The surface this binder covers on VapC, an archaeal ribonuclease, is mostly helical, with hydrophobic side chains set among glutamates and lysines. The 81-residue minibinder lays two helices across it.

Target: MKLFIDTNLFVYLLTKTPEDEKKIVTFYAELIENHDLYTSPLVLDETIHVAKKKYGVHYELSIEFIDEKVLPYVEVLPLTVFDYLTARLIITKYNLRPSDALHVAVIENNGLQAIVSEDEDFDVLPLKRVWLGD

Starting binder: MSSSSSDDEEREALKEMLEALIGILIRLLEKYLEAIKDYKRRKRENEDKEKVKKEFKKKMEKFGKKFELILFYIFSAAKRL

Computed backbone of the complex, before any changes:
């Protein structure tokens, strides 16, 4: 499948505890094994921001993680004005956060098939959500 | 005495992770072998040889990247055992 990766997977990979490491690492490895993976610059920006603000991870470490463990395996789709034009309809129809609506817009505008996300807020959409334990 | 029960739990989790990652590596190697067989077949079947070669090289580059990541996690886990 063609899967869009949301911020929370990258944050978990960057900040995983020993207890969660098996589940998170194995899940990412299985996604890379079996699927075509996509994301957007907005997700990369959110990953760096959340890692710093919530977990105290310095920007340099987040950038190293993205450059070495994300970019070789995940295609980064451009974010364009067409994504905003799609997202504004999603915001008004489903009452999603604007950033989440932009993720959905990129999915729709690029013909992707599902979102990889812990966030159950996406479940209001006719969009498949994939997460640990399905 | 029982000074390391949390260490035993961590070690078991690392072993389980290592087993899962090795399973993924085996499946990737099987896919790689099938790609080699497909490349040889397409060359024999008089397909556009330049196109076949270009597509094979691109596929091998993708497999190479995936092997690097999986091996990184395998060696990282093995070092901690």
């Amino acid at each position: 499948m063609k899967l869009f990766i949301d911020t929370n997977l990258f944050v978990y990979l960057l900040t995983k505890t020993p207890e969660d490491e098996k589940k998170i690492v194995t899940f990412y490895a299985e996604l890379i094994e079996n699927h075509d993976l996509y994301t957007s610059p907005l997700v990369l920006d959110e990953t760096i921001h959340v890692a710093k603000k919530k977990y105290g991870v310095h920007y340099e470490l987040s950038i190293e993680f993205i450059d070495e463990k994300v970019l070789p395996y995940v295609e980064v789709l451009p974010l364009t004005v067409f994504d905003y034009l799609t997202a504004r309809l999603i915001i008004t129809k489903y009452n999603l956060r604007p950033s989440d609506a932009l993720h959905v817009a990129v999915i729709e505008n690029n013909g992707l098939q599902a979102i990889v996300s812990e966030d159950e807020d996406f479940d209001v959409l006719p969009l498949k959500r994939v997460w640990l334990g399905d | 005495m029982s000074s390391s029960s949390s260490d035993d739990e961590e070690r078991e989790a690392l072993k389980e992770m290592l087993e899962a990652l090795i399973g993924i590596l085996i499946r990737l190697l099987e896919k790689y072998l099938e790609a080699i067989k497909d490349y040889k077949r397409r060359k024999r079947e008089n397909e556009d040889k330049e196109k076949v070669k270009k597509e094979f090289k691109k596929k091998m580059e993708k497999f190479g990247k995936k092997f690097e990541l999986i091996l990184f996690y395998i060696f990282s886990a093995a070092k901690r055992l």

All structures and binding outcomes here are computed, not measured. Each candidate is compared with the parent, the best design so far, and every change is to the binder.

## Candidate 1

Ala20 grazes target Thr26, and binder Tyr73 rests on target Val25. Is A20I + Y73F predicted to improve on the parent?

Result: Yes, and it becomes the parent. Ile20 packs against Thr26, while Phe73 reaches both Val25 and target Tyr28. Either may help by burying more nonpolar surface.

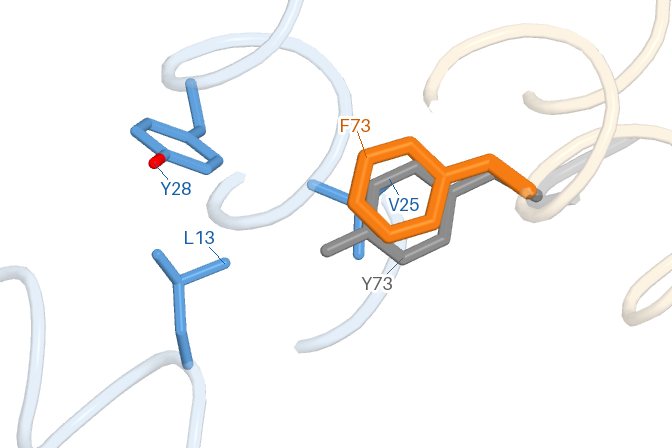
Y73F beside target Leu13, Val25 and Tyr28, with the old side chain gray, the new one orange and target residues blue. Here and below, any dashes link polar atoms that lie close in one sampled model; some don't hold up in repeat predictions, and the text doesn't count them.

## Candidate 2

Ala13 brushes target Lys22; Met17 spans target Glu21, Lys22 and Val25. Does A13Y + M17I raise, lower or preserve predicted binding?

Result: Lowers it sharply. Tyr13 packs on Lys22, but Ile17 loses Glu21 and Val25. Branched isoleucine may lack the reach, or the ring may intrude.

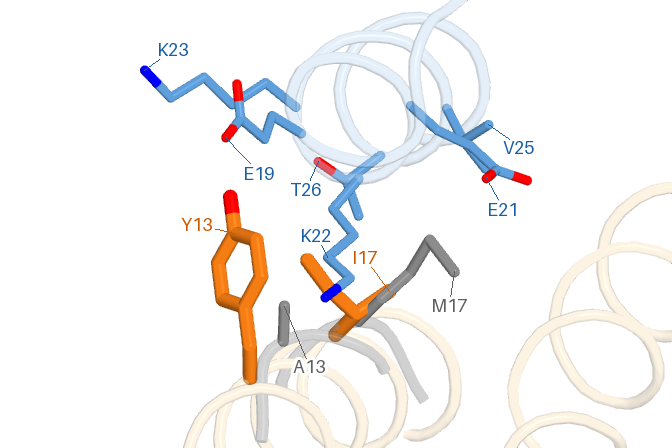
A13Y + M17I near target Glu21, Lys22 and Val25.

## Candidate 3

Glu16 and Lys62 form salt bridges with target Lys22 and Asp36, and Phe73 covers target Val25 and Tyr28. Which way does predicted binding move with E16L + K62R + F73L?

Result: Far downward, with no reliable placement on the target. Losing a charge pair and an aromatic ring could both matter.

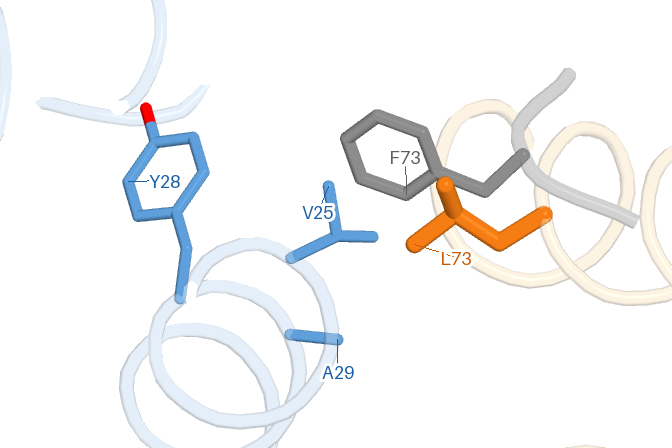
F73L beside target Val25, Tyr28 and Ala29.

## Candidate 4

Ile20 meets target Thr26, Phe73 meets target Val25 and Tyr28, and Lys43 has no lasting contact. Is predicted binding diminished by I20A + K43L + F73Y?

Result: Yes, diminished. The two reversions give up the packing on Thr26 and Tyr28, supporting its value. Leu43 stays clear of the target.

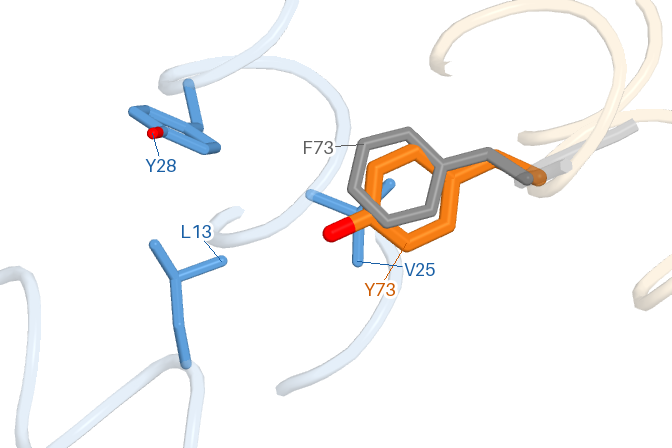
F73Y beside target Leu13, Val25 and Tyr28.

## Candidate 5

Glu16 pairs with target Lys22, Lys62 pairs with target Asp36, and Leu21 skims target Val25 and Ala29. Should we expect E16V + L21A + K62E to beat the parent?

Result: No, a long step backward, and the binding position becomes uncertain. Both salt bridges are removed, and Glu62 would probably repel Asp36.

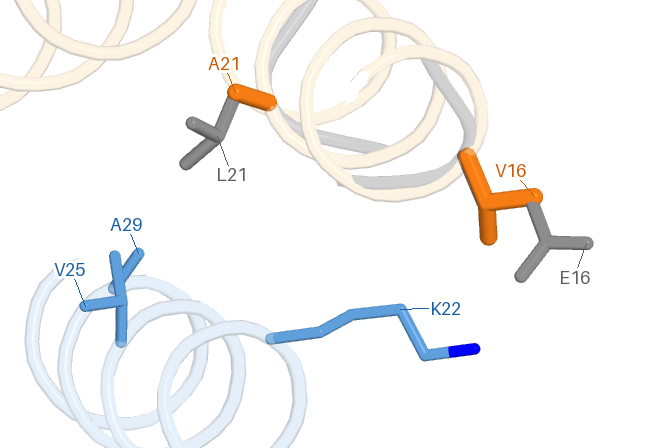
E16V + L21A laid onto the parent's pose, near target Lys22, Val25 and Ala29.

## Candidate 6

Phe72 leans on target Lys69, and Phe73 on target Val25 and Tyr28. Does F72Y + F73N strengthen, weaken or preserve modelled binding?

Result: Weakens it greatly, leaving no dependable pose. Small, polar asparagine seems a poor match for a hydrophobic patch, though the two changes are not separated.

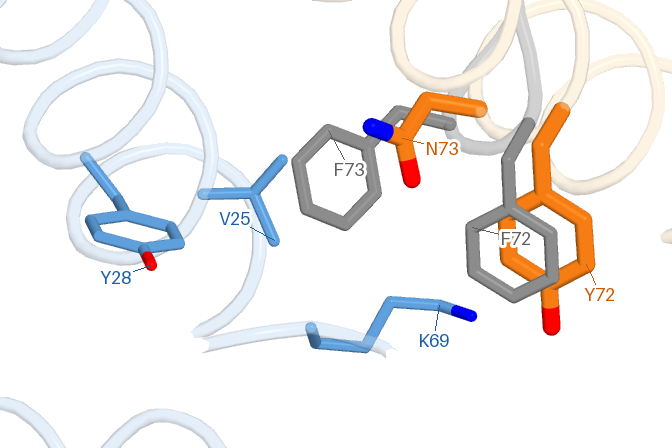
F72Y + F73N laid onto the parent's pose, near target Val25, Tyr28 and Lys69.

## Candidate 7

Lys62 bridges to target Asp36, while Leu69 sits against target Tyr28, Lys69 and Tyr73. Where does K62H + L69M take predicted binding?

Result: Downward. Shorter, mostly neutral His62 loses the bridge, and Met69 trades Tyr28 for target Ile32. Either could be the cost.

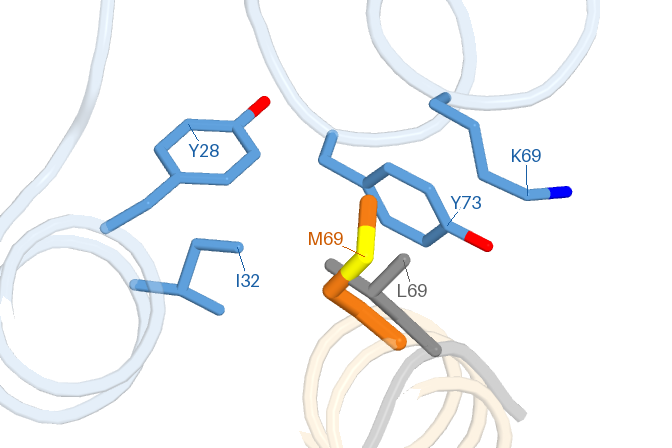
L69M among target Tyr28, Ile32, Lys69 and Tyr73.

## Candidate 8

Leu29 has no steady target contact, and Phe72 lies against target Lys69. Is L29F + F72Y expected to diminish binding?

Result: No, it is enhanced, and both changes carry forward. Tyr72 keeps the Lys69 contact, Phe29 makes none, and binder Lys31 gains a salt bridge to target Glu33. The contacts do not reveal which change helps, but Asn73 now looks the likelier problem in candidate 6.

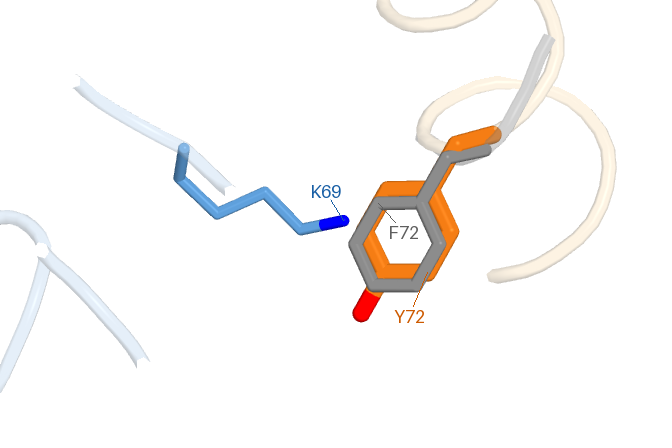
F72Y beside target Lys69.

## Candidate 9

Leu21 lightly touches target Val25 and Ala29, Leu28 meets target Glu33, and Tyr72 meets target Lys69. Is L21S + L28V + Y72L a predicted improvement?

Result: No, it is far worse, with no convincing pose. Shrinking three side chains may weaken both the interface and the packing between the binder's helices.

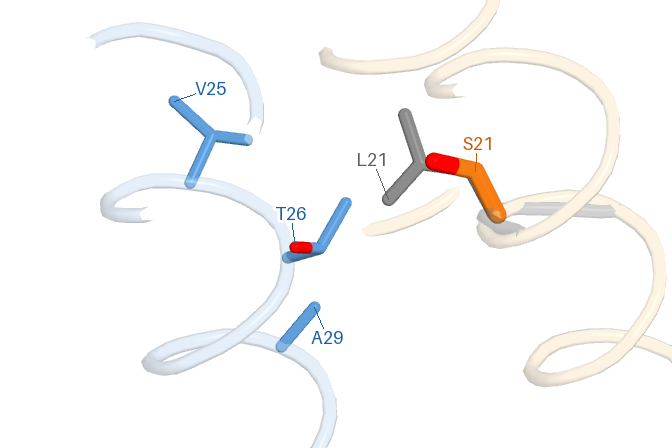
L21S laid onto the parent's pose, near target Val25, Thr26 and Ala29.

## Candidate 10

Met17 contacts target Glu21, Lys22 and Val25; Lys79 has no regular partner there. Does M17L + K79S raise, lower or preserve computed binding?

Result: Roughly preserves it, so the parent stays. Unlike isoleucine, leucine keeps all three contacts, perhaps because it branches farther from the backbone.

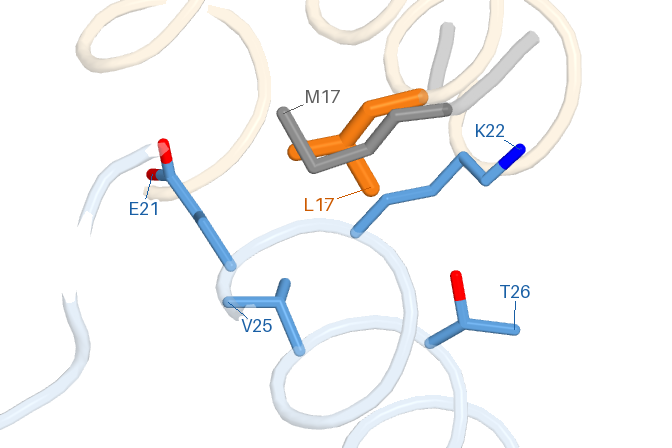
M17L near target Glu21, Lys22, Val25 and Thr26.

## Candidate 11

Glu16 pairs with target Lys22, Leu28 touches target Glu33, and Leu69 packs against target Tyr28, Ile32 and Tyr73. Which direction does predicted binding move with E16A + L28V + L69A?

Result: Downward. Val28 keeps its contact, but Ala16 cannot form the salt bridge and Ala69 misses Tyr28. Binder Lys65 also slips off target Pro72 and Tyr73, so the loss may be shared.

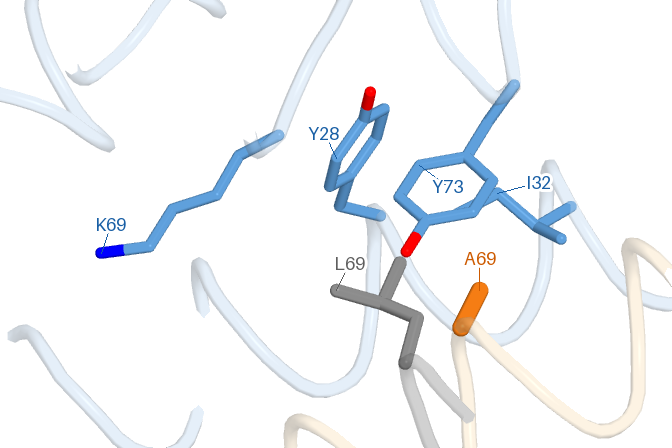
L69A among target Tyr28, Ile32, Lys69 and Tyr73.

## Candidate 12

Ala13 just reaches target Lys22, while Arg27 packs and pairs with target Glu33. Does modelled binding suffer with A13F + R27K?

Result: Yes, severely. Phe13 packs on Lys22, while Lys27 touches Glu33 without a salt bridge. Arginine's broad charged tip may pair better here, and a ring at 13 has again accompanied a large drop.

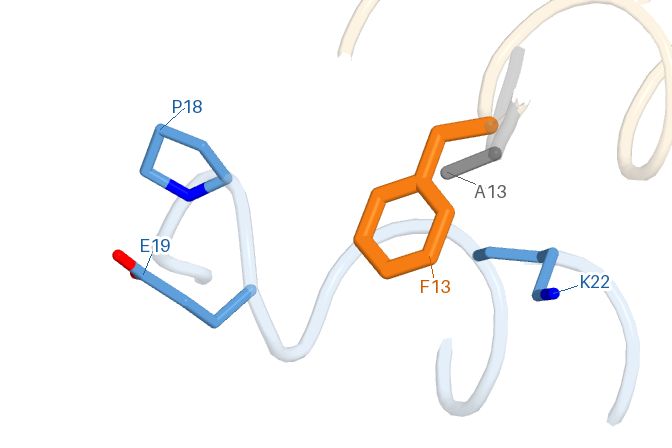
A13F near target Pro18, Glu19 and Lys22.

## Candidate 13

Gly23 and Ser76 make no steady target contacts. Lys31 forms a salt bridge with target Glu33 and hydrogen bonds to its backbone and to target Asn34. Is G23E + K31H + S76D predicted to outdo the parent?

Result: Yes, and all three changes are kept. His31 packs against and hydrogen bonds to Glu33, and binder Glu68 gains a hydrogen bond to target Tyr73. Glu23 stays off the target but may steady the helix better than glycine. Asp76 sits near the like-charged target Glu21, so not every change need be helping.

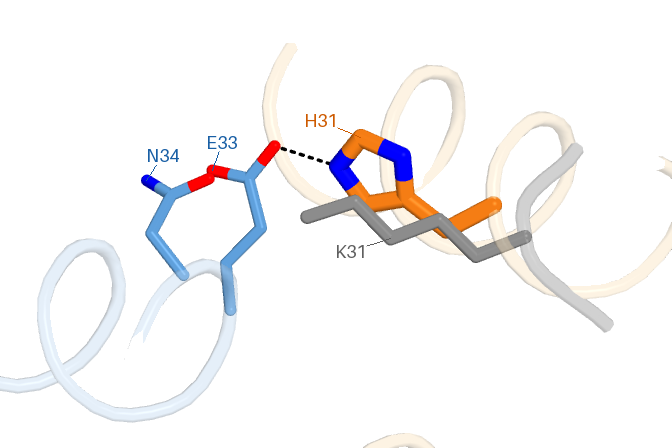
K31H beside target Glu33 and Asn34.

## Candidate 14

Met17 lies across target Glu21, Lys22 and Val25, and Lys65 rests on target Tyr73. Does M17L + K65F raise, lower or preserve predicted binding?

Result: Lowers it steeply. Phe65 adds contact with target Pro72, but binder Glu68 loses its hydrogen bond to Tyr73. Leu17 keeps its contacts and was tolerated earlier, so suspicion falls on the rigid ring at 65.

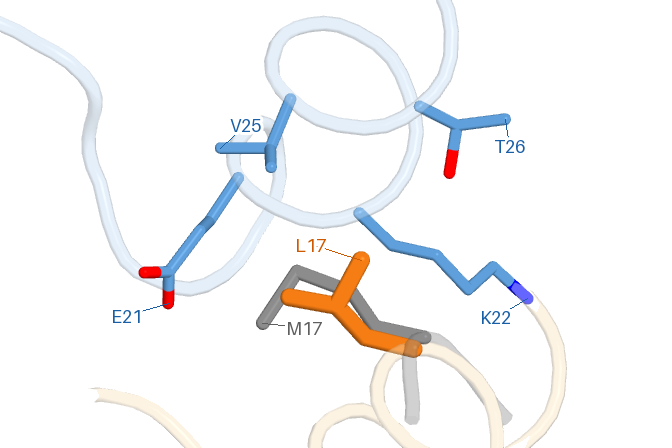
M17L near target Glu21, Lys22, Val25 and Thr26.

## Candidate 15

Met17 covers target Glu21, Lys22 and Val25, while Arg27 and His31 both hold target Glu33. Which way does computed binding go with M17E + R27K + H31K?

Result: Far downward. Glu17 meets target Lys22 and Thr26 but abandons Glu21 and Val25, and binder Glu16 loses its salt bridge. Lys31 pairs with Glu33, which Lys27 hardly reaches. A charge at 17 probably suits this patch poorly, though it is not tested alone.

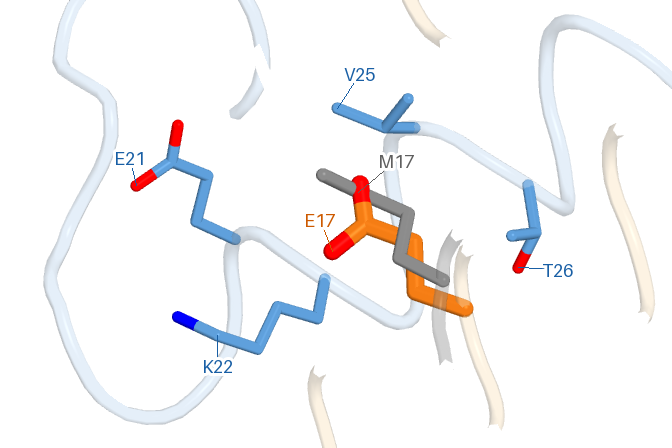
M17E near target Glu21, Lys22, Val25 and Thr26.

## Candidate 16

Glu9 makes no lasting target contact, and Met17 packs against target Glu21, Lys22 and Val25. Is predicted binding diminished with E9K + M17L?

Result: No, it is about level, and the parent stays. Leu17 again keeps all three contacts, further implicating K65F in candidate 14.

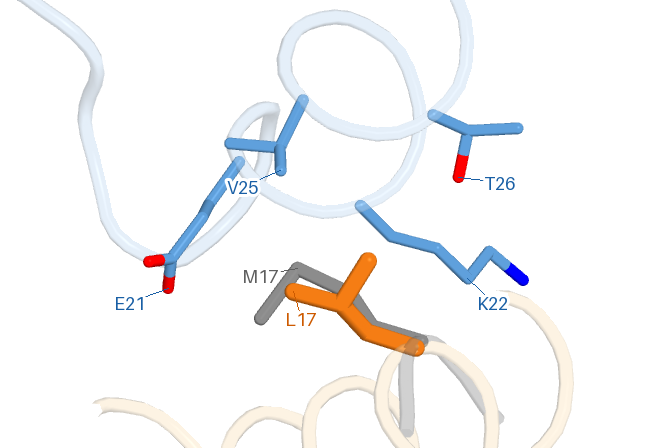
M17L near target Glu21, Lys22, Val25 and Thr26.

## What this target wants

The best design is candidate 13, carrying A20I + G23E + L29F + K31H + F72Y + Y73F + S76D. It is predicted to bind far better than the start, with a confidently modelled interface.

Final binder: MSSSSSDDEEREALKEMLEILIEILIRLFEHYLEAIKDYKRRKRENEDKEKVKKEFKKKMEKFGKKFELILYFIFDAAKRL

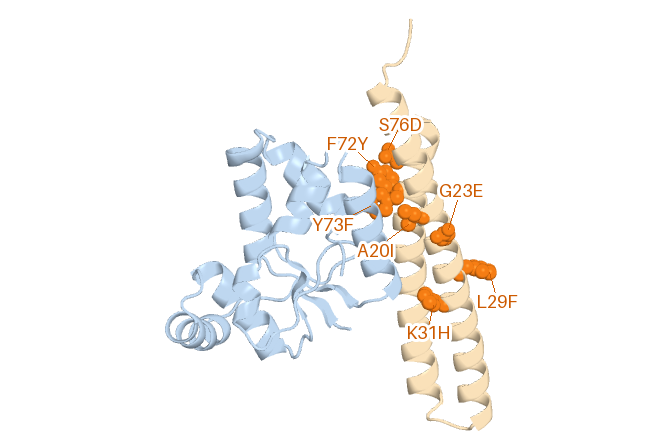
The final complex, with the target pale blue, the binder pale orange and side chains that differ from the start as orange spheres.

The predictions favor a hydrophobic center: binder Phe73 on target Val25 and Tyr28, Leu69 on target Tyr28 and Ile32, Ile20 on target Thr26, and methionine or leucine at 17. Binder Ile24 and Ile70, never varied, cover target Ala29, and Tyr72 lies against target Lys69.

Around that center, they favor polar partners: binder Glu16 for target Lys22, Lys62 for target Asp36, and Arg27 with His31 for target Glu33.

They disfavor designs with rings at binder positions 13 or 65, isoleucine or glutamate at 17, smaller side chains at 21, 69 or 73, or lost salt bridges at 16, 27 or 62. Because every candidate combines changes, each of these preferences remains an inference.